Interviewer: The target is the HPI-like protease inhibitor from Punica granatum.

Target sequence: MASIDNPGKSSWPELVGKNGGVAAATIIRENPNVFVEIIPPSVTMITSDYGFNRVRVFVDDCCVVTRVPTIG

Starting minibinder: QFNFNPNNATEEDGRKLIKIIEGLPPPPPEEVADLMKGVVLIIQQGVESEANRKFLRKQIEILREIAEKAPEMAKNIYEFIEIVEDILQ

Co-folded model of the target and the binder:
């Protein structure tokens, strides 16, 4: 019996160091309720708000994930 | 699994790309399929962004390297790359 108090995964520390595209696909597969934004290093302006169904994936110039992807 | 809702010209291209992923010789390495799905996701974010274009070019380079080492998938991967390159033109 599915429980309403069992929310989906909200943090992916294991994805640091992975390819950003692979990370994005993994996040959506593991929590289909979120959408993913890839944040390359050339993007300098992002909002400081909280997105309930948003996961930002920060990557370096080699498309490698540099921060723990987290709902926010 | 993807909420694919692109505007305008990218909707048809997105469907073509997904079809190629689904047509990979079974069973595809999950990492390759995931890399290709990530490309579709970035295209949905918008290809007019220079940051996203640069990211897509790097992913294409990775896919070319995979195709060189995996002849069983090479045709599918090169077809995928051609569509992405057309999108970036």

Designer: All structures and binding changes here are computed predictions, not measurements.

Interviewer: The first trial is K54H, in binder helix 3, where the lysine only grazes target D61. Does it favour or disfavour binding?

Designer: It is predicted to favour binding, and becomes the reference, the design we build on. H54 has no steady target contact. Elsewhere, binder L35 now meets target N19, while binder Q45 leaves target E37. Any benefit seems indirect, and these contacts don't clearly explain it.

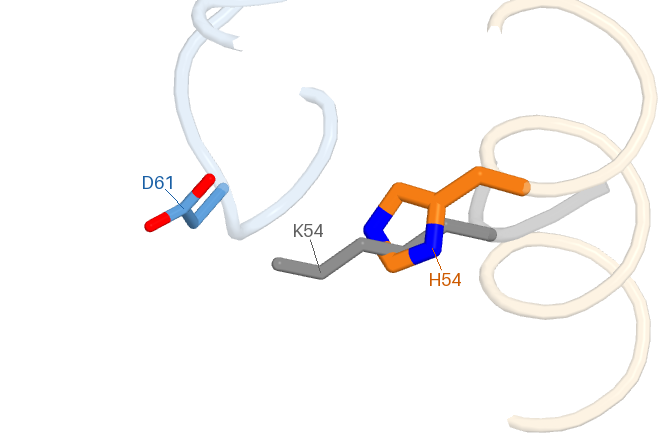
K54H near target D61, with the old side chain gray, the new one orange and the target blue. The close-ups each come from a single predicted structure, whose polar contacts are dashed; the description keeps to bonds found in a majority of the models.

Interviewer: Binder Q59, also in helix 3, hydrogen-bonds to target N19 and rests against target C63. Does Q59A weaken the interaction?

Designer: Yes, the predicted interaction weakens greatly, so Q59 stays. The variant has no reliable bound arrangement. Alanine's methyl group probably offers too little reach, and it cannot supply the hydrogen bond.

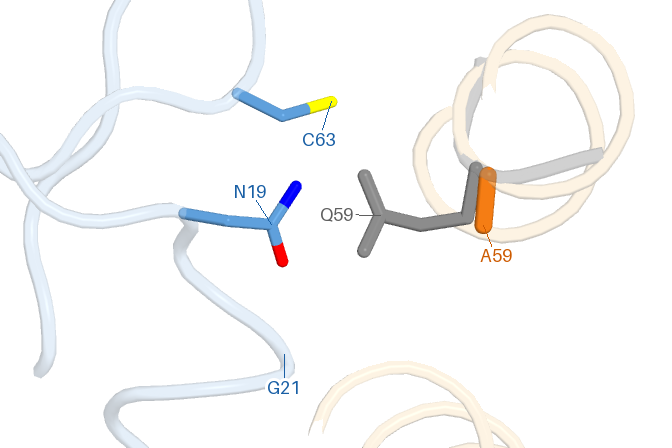
Q59A overlaid on the earlier pose, with target N19, G21 and C63.

Interviewer: In helix 2, binder D34 touches target V22 and A25 and forms a salt bridge with target R29, while binder I42 meets target I38. In helix 3, binder A51 touches target P40. Should D34Y/I42F/A51M keep, gain or lose binding?

Designer: It is expected to lose a great deal, and none of it carries forward. The binder cannot be placed confidently. Losing the salt bridge or crowding the interface with larger side chains could be responsible, but the effects can't be separated.

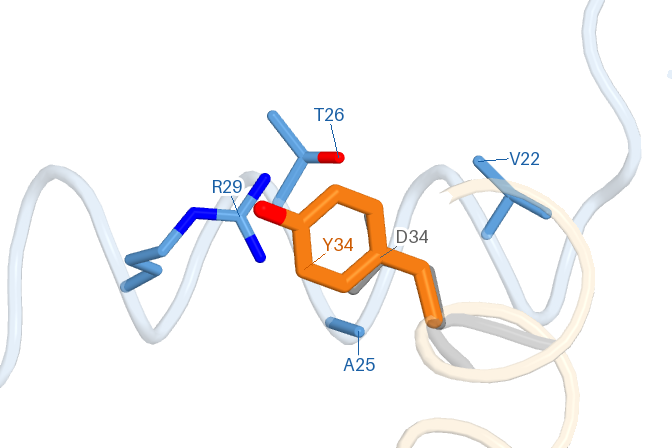
D34Y overlaid on the earlier pose, with target V22, A25, T26 and R29.

Interviewer: L35S/I42W/Q59N changes both binder residues touching target N19, plus the one against target I38. Does it bind more tightly than the reference?

Designer: No, it is predicted to bind far less tightly, and the reference stands. No dependable pose emerges. Serine removes nonpolar surface, tryptophan adds bulk and asparagine shortens the amide's reach, and any of these might contribute.

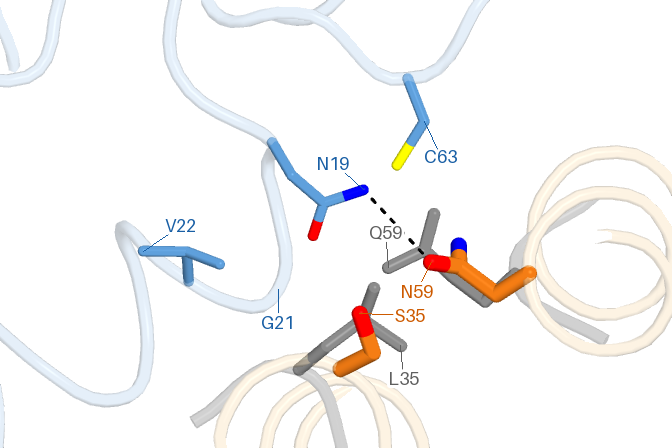
Q59N and L35S with target N19, G21, V22 and C63.

Interviewer: Binder L41, in helix 2, lies against A25 and I28 on the target's helix. How do you rate L41M?

Designer: Harmful, by the prediction, so leucine stays. Methionine keeps both contacts and also reaches target A24, so the contacts don't explain the loss. Perhaps a flexible, unbranched chain costs more to hold in place on this nonpolar patch.

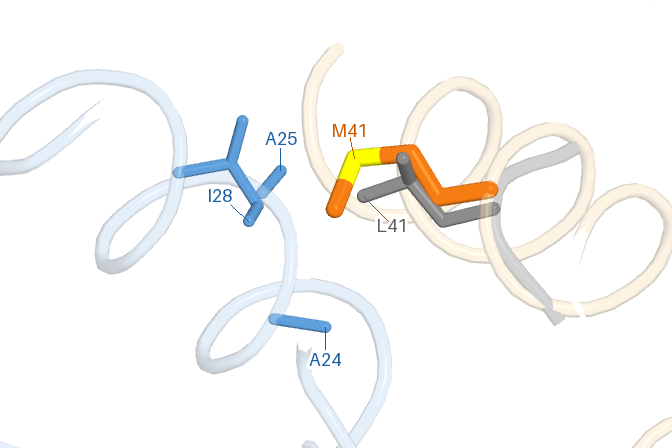
L41M with target A24, A25 and I28.

Interviewer: Q59L replaces the glutamine that bonds to target N19 and touches target C63. Does it bring stronger binding than the reference?

Designer: No, modelled binding weakens, and it is set aside. Leucine still touches C63, but the hydrogen bond disappears, as does binder L35's contact with N19. The retained packing may be why leucine suffers less than alanine, though the position appears to want a polar tip too.

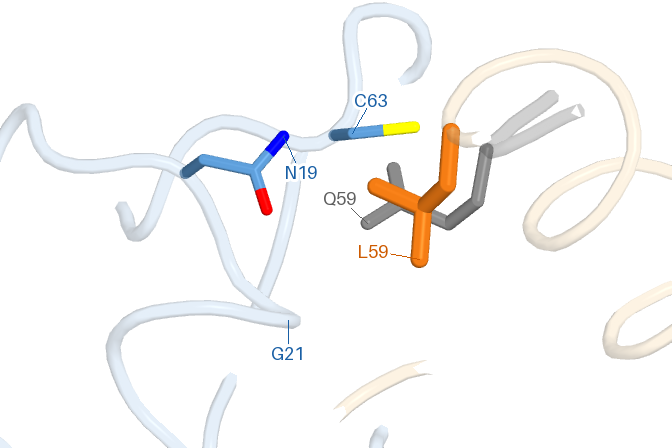
Q59L with target N19, G21 and C63.

Interviewer: Binder F55, in helix 3, sits against target G20, I38 and C63. Does F55K favour or disfavour binding?

Designer: It strongly disfavours predicted binding, so F55 stays. There is no trustworthy pose to inspect. Glycine's lack of a side chain leaves room for a broad ring to lie close, and lysine probably covers that surface poorly while bringing a charge that is costly to bury.

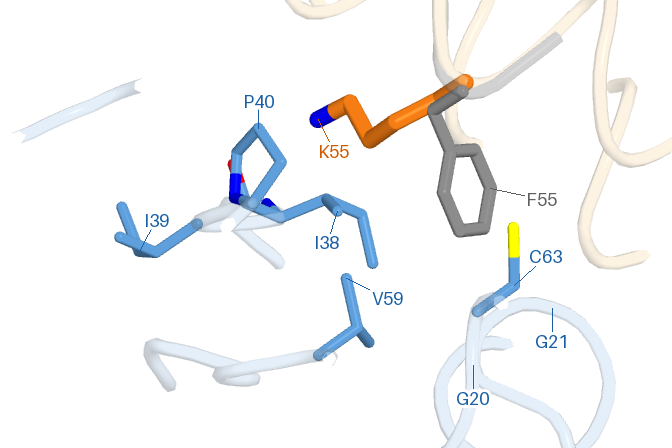
F55K overlaid on the earlier pose, with target residues including G20, I38, V59 and C63.

Interviewer: Binder I62, further along helix 3, only brushes target N19 and C62. Does I62S weaken the interaction?

Designer: Yes, the computed interaction weakens, and I62 is kept. Serine makes no lasting contact. Binder Q45 gains a hydrogen bond to the backbone of target I38, but binder L35, F55 and Q59 lose their packing against target N19, I38 and C63, respectively. Isoleucine may brace its neighbours from the edge of the interface.

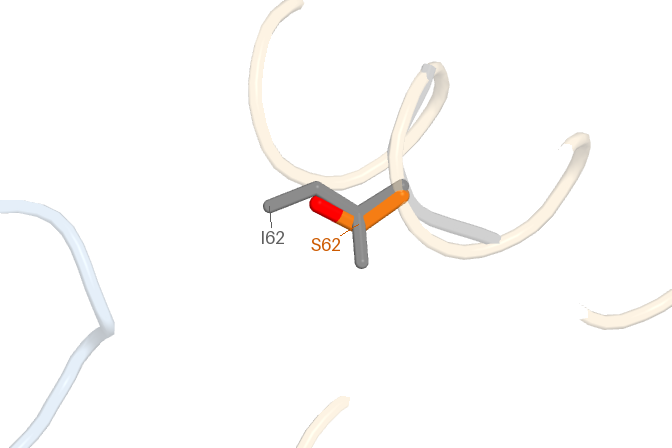
I62S with the old binder overlaid on the new pose and no target residue near enough to draw.

Interviewer: D34N alters the aspartate that pairs with target R29 and touches target V22 and A25. Is it expected to keep, gain or lose binding?

Designer: It is expected to lose binding, so D34 remains. The variant's placement is uncertain. Asparagine has nearly aspartate's shape but no charge, which suggests that the negative charge opposite R29 matters.

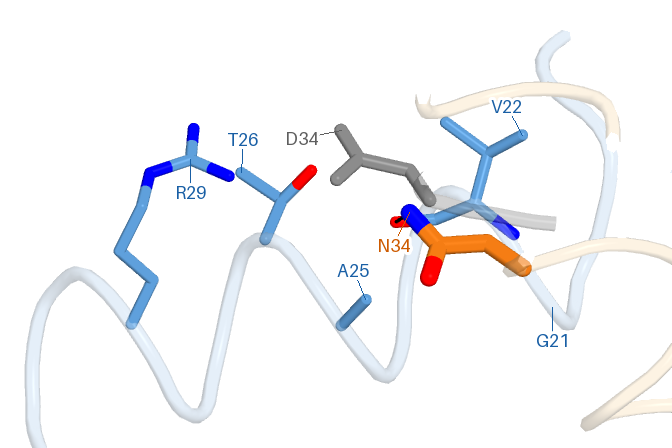
D34N with target G21, V22, A25, T26 and R29.

Interviewer: Binder L35, in helix 2, leans on target N19. Does L35M bind more tightly than the reference?

Designer: Yes, far more tightly in the prediction, and it joins H54 in the new reference. Methionine touches the same N19, so no new partner explains the gain. Its slender, flexible chain may fit this target loop more comfortably.

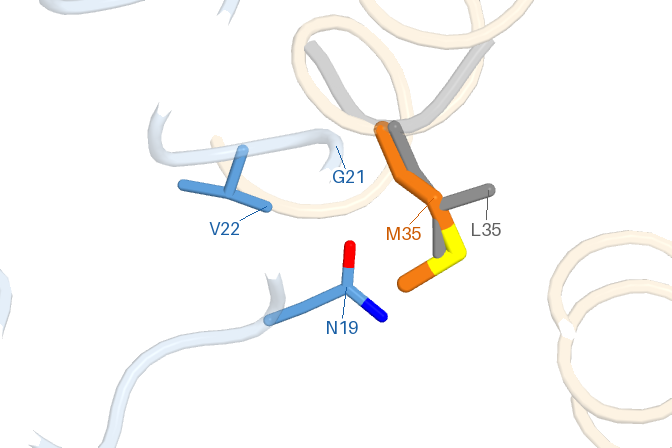
L35M with target N19, G21 and V22.

Interviewer: With that methionine against target N19, how do you rate M35F?

Designer: Very harmful, the prediction suggests, so M35 stays. Phenylalanine still meets N19, but the binder shifts. Its L41 leaves target A25, and its A51 moves from target P40 to S42. Binder Q45 picks up target E37 and switches its hydrogen bond from the backbone of target V36 to that of I38. The rigid ring probably cannot fit without displacing the binder.

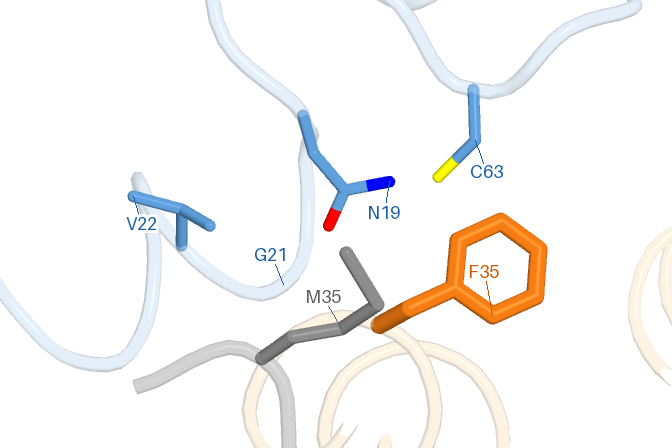
M35F with target N19, G21, V22 and C63.

Interviewer: Binder K37, in helix 2, scarcely reaches target A25. Does K37Y bring stronger binding?

Designer: No, predicted binding roughly matches the reference, which is unchanged. Tyrosine also just skims A25, so this position seems too peripheral for either side chain to contribute much.

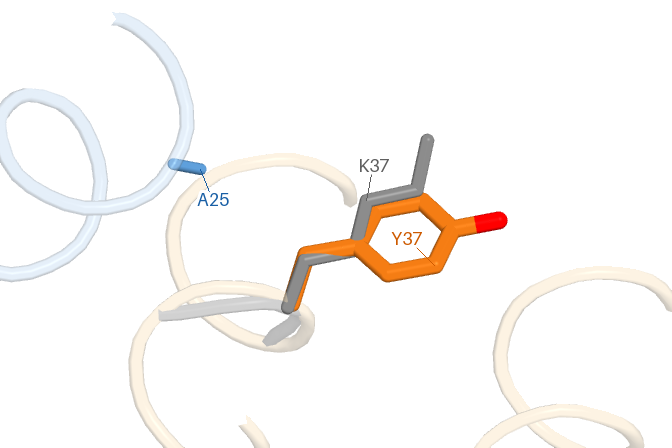
K37Y with target A25.

Interviewer: Binder A51 rests on P40, in a target loop. Does A51Q favour or disfavour binding?

Designer: It is predicted to do neither, and alanine stays. Glutamine keeps P40 and adds target V43. There appears to be room for a longer side chain, but the added contact may only offset the cost of ordering it.

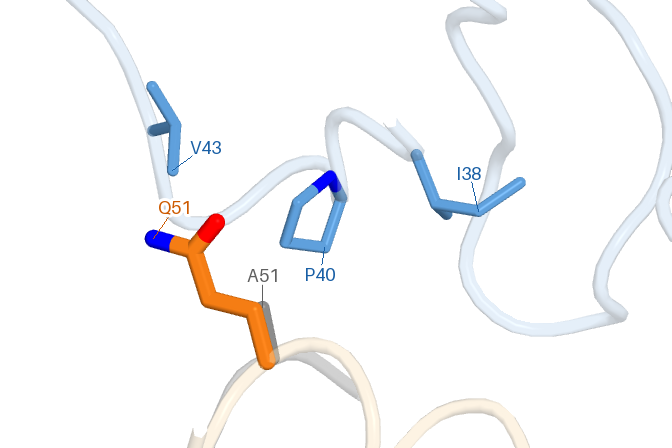
A51Q with target I38, P40 and V43.

Interviewer: Binder I42 presses against I38, on a target strand. Does I42W alone weaken the interaction?

Designer: Yes, the modelled interaction weakens sharply, so I42 stays. Tryptophan still touches I38, but the pose moves. Binder Q45 trades its hydrogen bond to the target's V36 backbone for one to I38's, and settles against target E37 and I38. Binder L41 and A51 lose target A25 and P40, respectively. The large ring probably acts as a wedge.

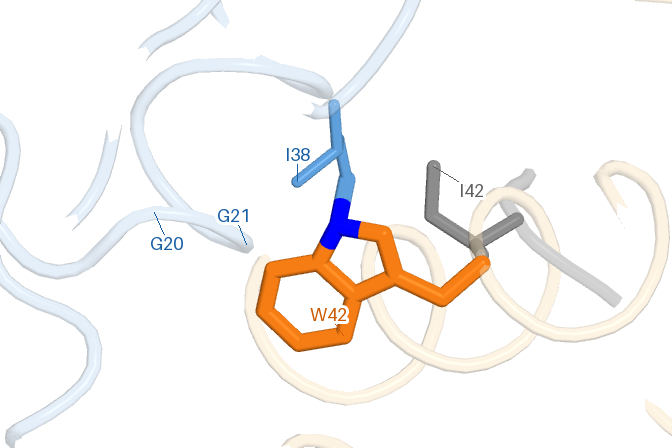
I42W with target G20, G21 and I38.

Interviewer: Binder M35 touches target N19, binder L41 meets target A25 and I28, and binder Q59 engages target N19 and C63. Should M35L/L41I/Q59E keep, gain or lose binding?

Designer: It is expected to gain binding, and all three substitutions enter the reference. Those contacts persist, and E59 adds a hydrogen bond to the backbone of target G21. Binder Q45, F55 and I62 gain packing against target V36, V59 and C63, respectively. G21 lies at the start of a helix, where free backbone NH groups tend to welcome a carboxylate. That might outweigh giving up methionine, but no single substitution can take the credit.

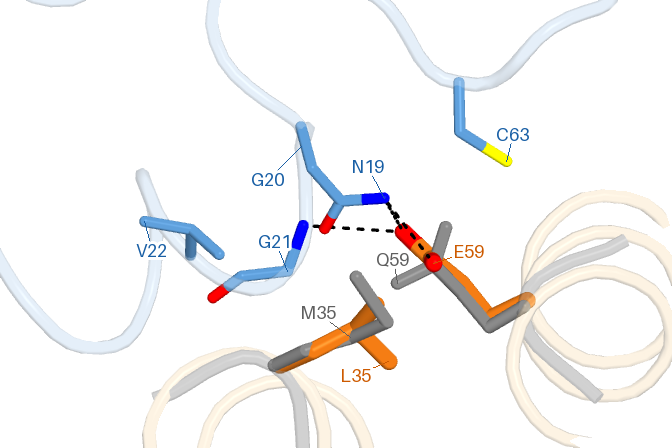
Q59E and M35L with target N19, G20, G21, V22 and C63.

Interviewer: Binder I18, in helix 1, has no consistent target contact. Does I18V bind more tightly than the reference?

Designer: No, about as tightly in the prediction, so I18 is retained. Valine makes no steady contact either, and such a small trim outside the interface probably leaves the binding face intact.

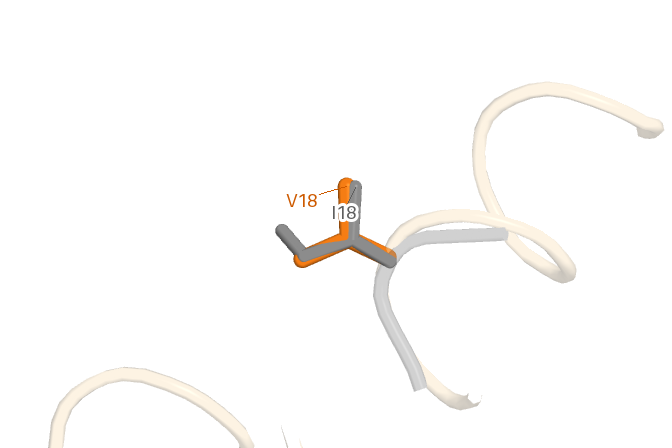
I18V, with no target residue near enough to draw.

Interviewer: Binder position 35 is leucine again, against target N19. How do you rate L35F?

Designer: It is predicted to be harmful, and leucine stays. The ring keeps N19 and adds target V22, but binder Q45 loses its packing against target V36. As with M35F, aromatic bulk here seems to disturb the fit elsewhere.

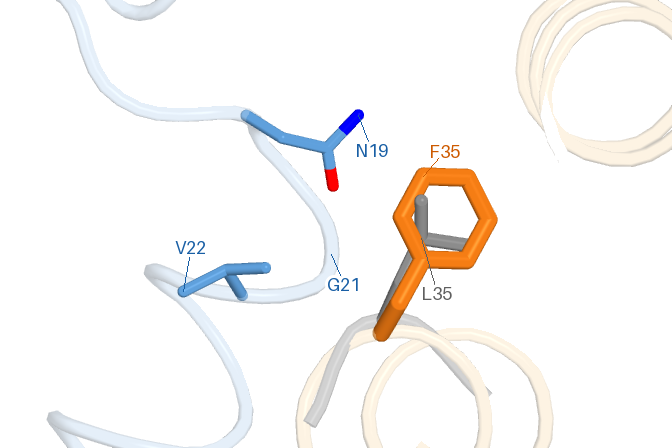
L35F with target N19, G21 and V22.

Interviewer: Which design comes out best overall?

Designer: The one carrying L41I/K54H/Q59E. It is predicted to bind far better than the starting design, with a confidently modelled interface.

Final sequence: QFNFNPNNATEEDGRKLIKIIEGLPPPPPEEVADLMKGVVIIIQQGVESEANRHFLRKEIEILREIAEKAPEMAKNIYEFIEIVEDILQ

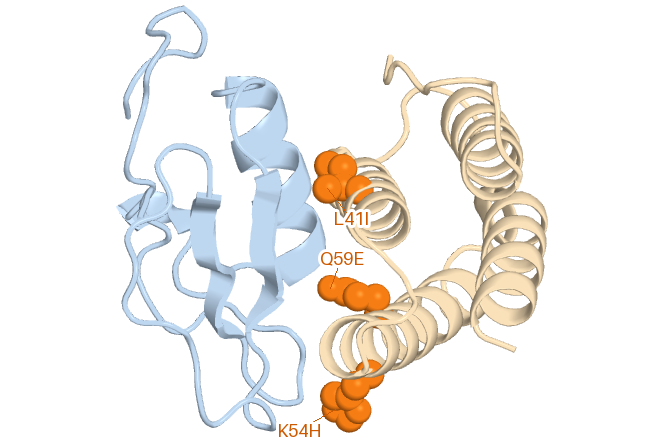
The whole final complex, with the target pale blue, the binder pale orange and side chains that differ from the start as orange spheres.

Interviewer: What does this target want from a binder?

Designer: The predictions favour a close-fitting nonpolar face on binder helices 2 and 3. Aromatic F55 covers target G20, I38, V59 and C63. The binder's branched I41 meets target A25 and I28, and its I42 meets target I38. Binder K58 and I62 rest on target C63, with isoleucine preferred over serine at 62. Against target N19, binder position 35 suits leucine or methionine. Methionine wins the direct comparison, but is untested alongside I41 and E59.

Around that face, they favour well-placed polar groups: an acid at binder 34 for target R29, and a long hydrogen-bonding side chain at binder 59 for target N19, with glutamate also reaching the target's G21 backbone. Binder Q45 bonds to the target's V36 backbone, though no trial varies it. Histidine is preferred to lysine at binder 54 for unclear reasons, while binder 18, 37 and 51 tolerate the substitutions tried singly.

The predictions argue against neutralising binder D34, putting lysine at 55, stripping the polar tip from 59, using methionine at 41, or forcing large rings into 35 or 42. A bigger side chain can touch more of this target and still lower predicted binding.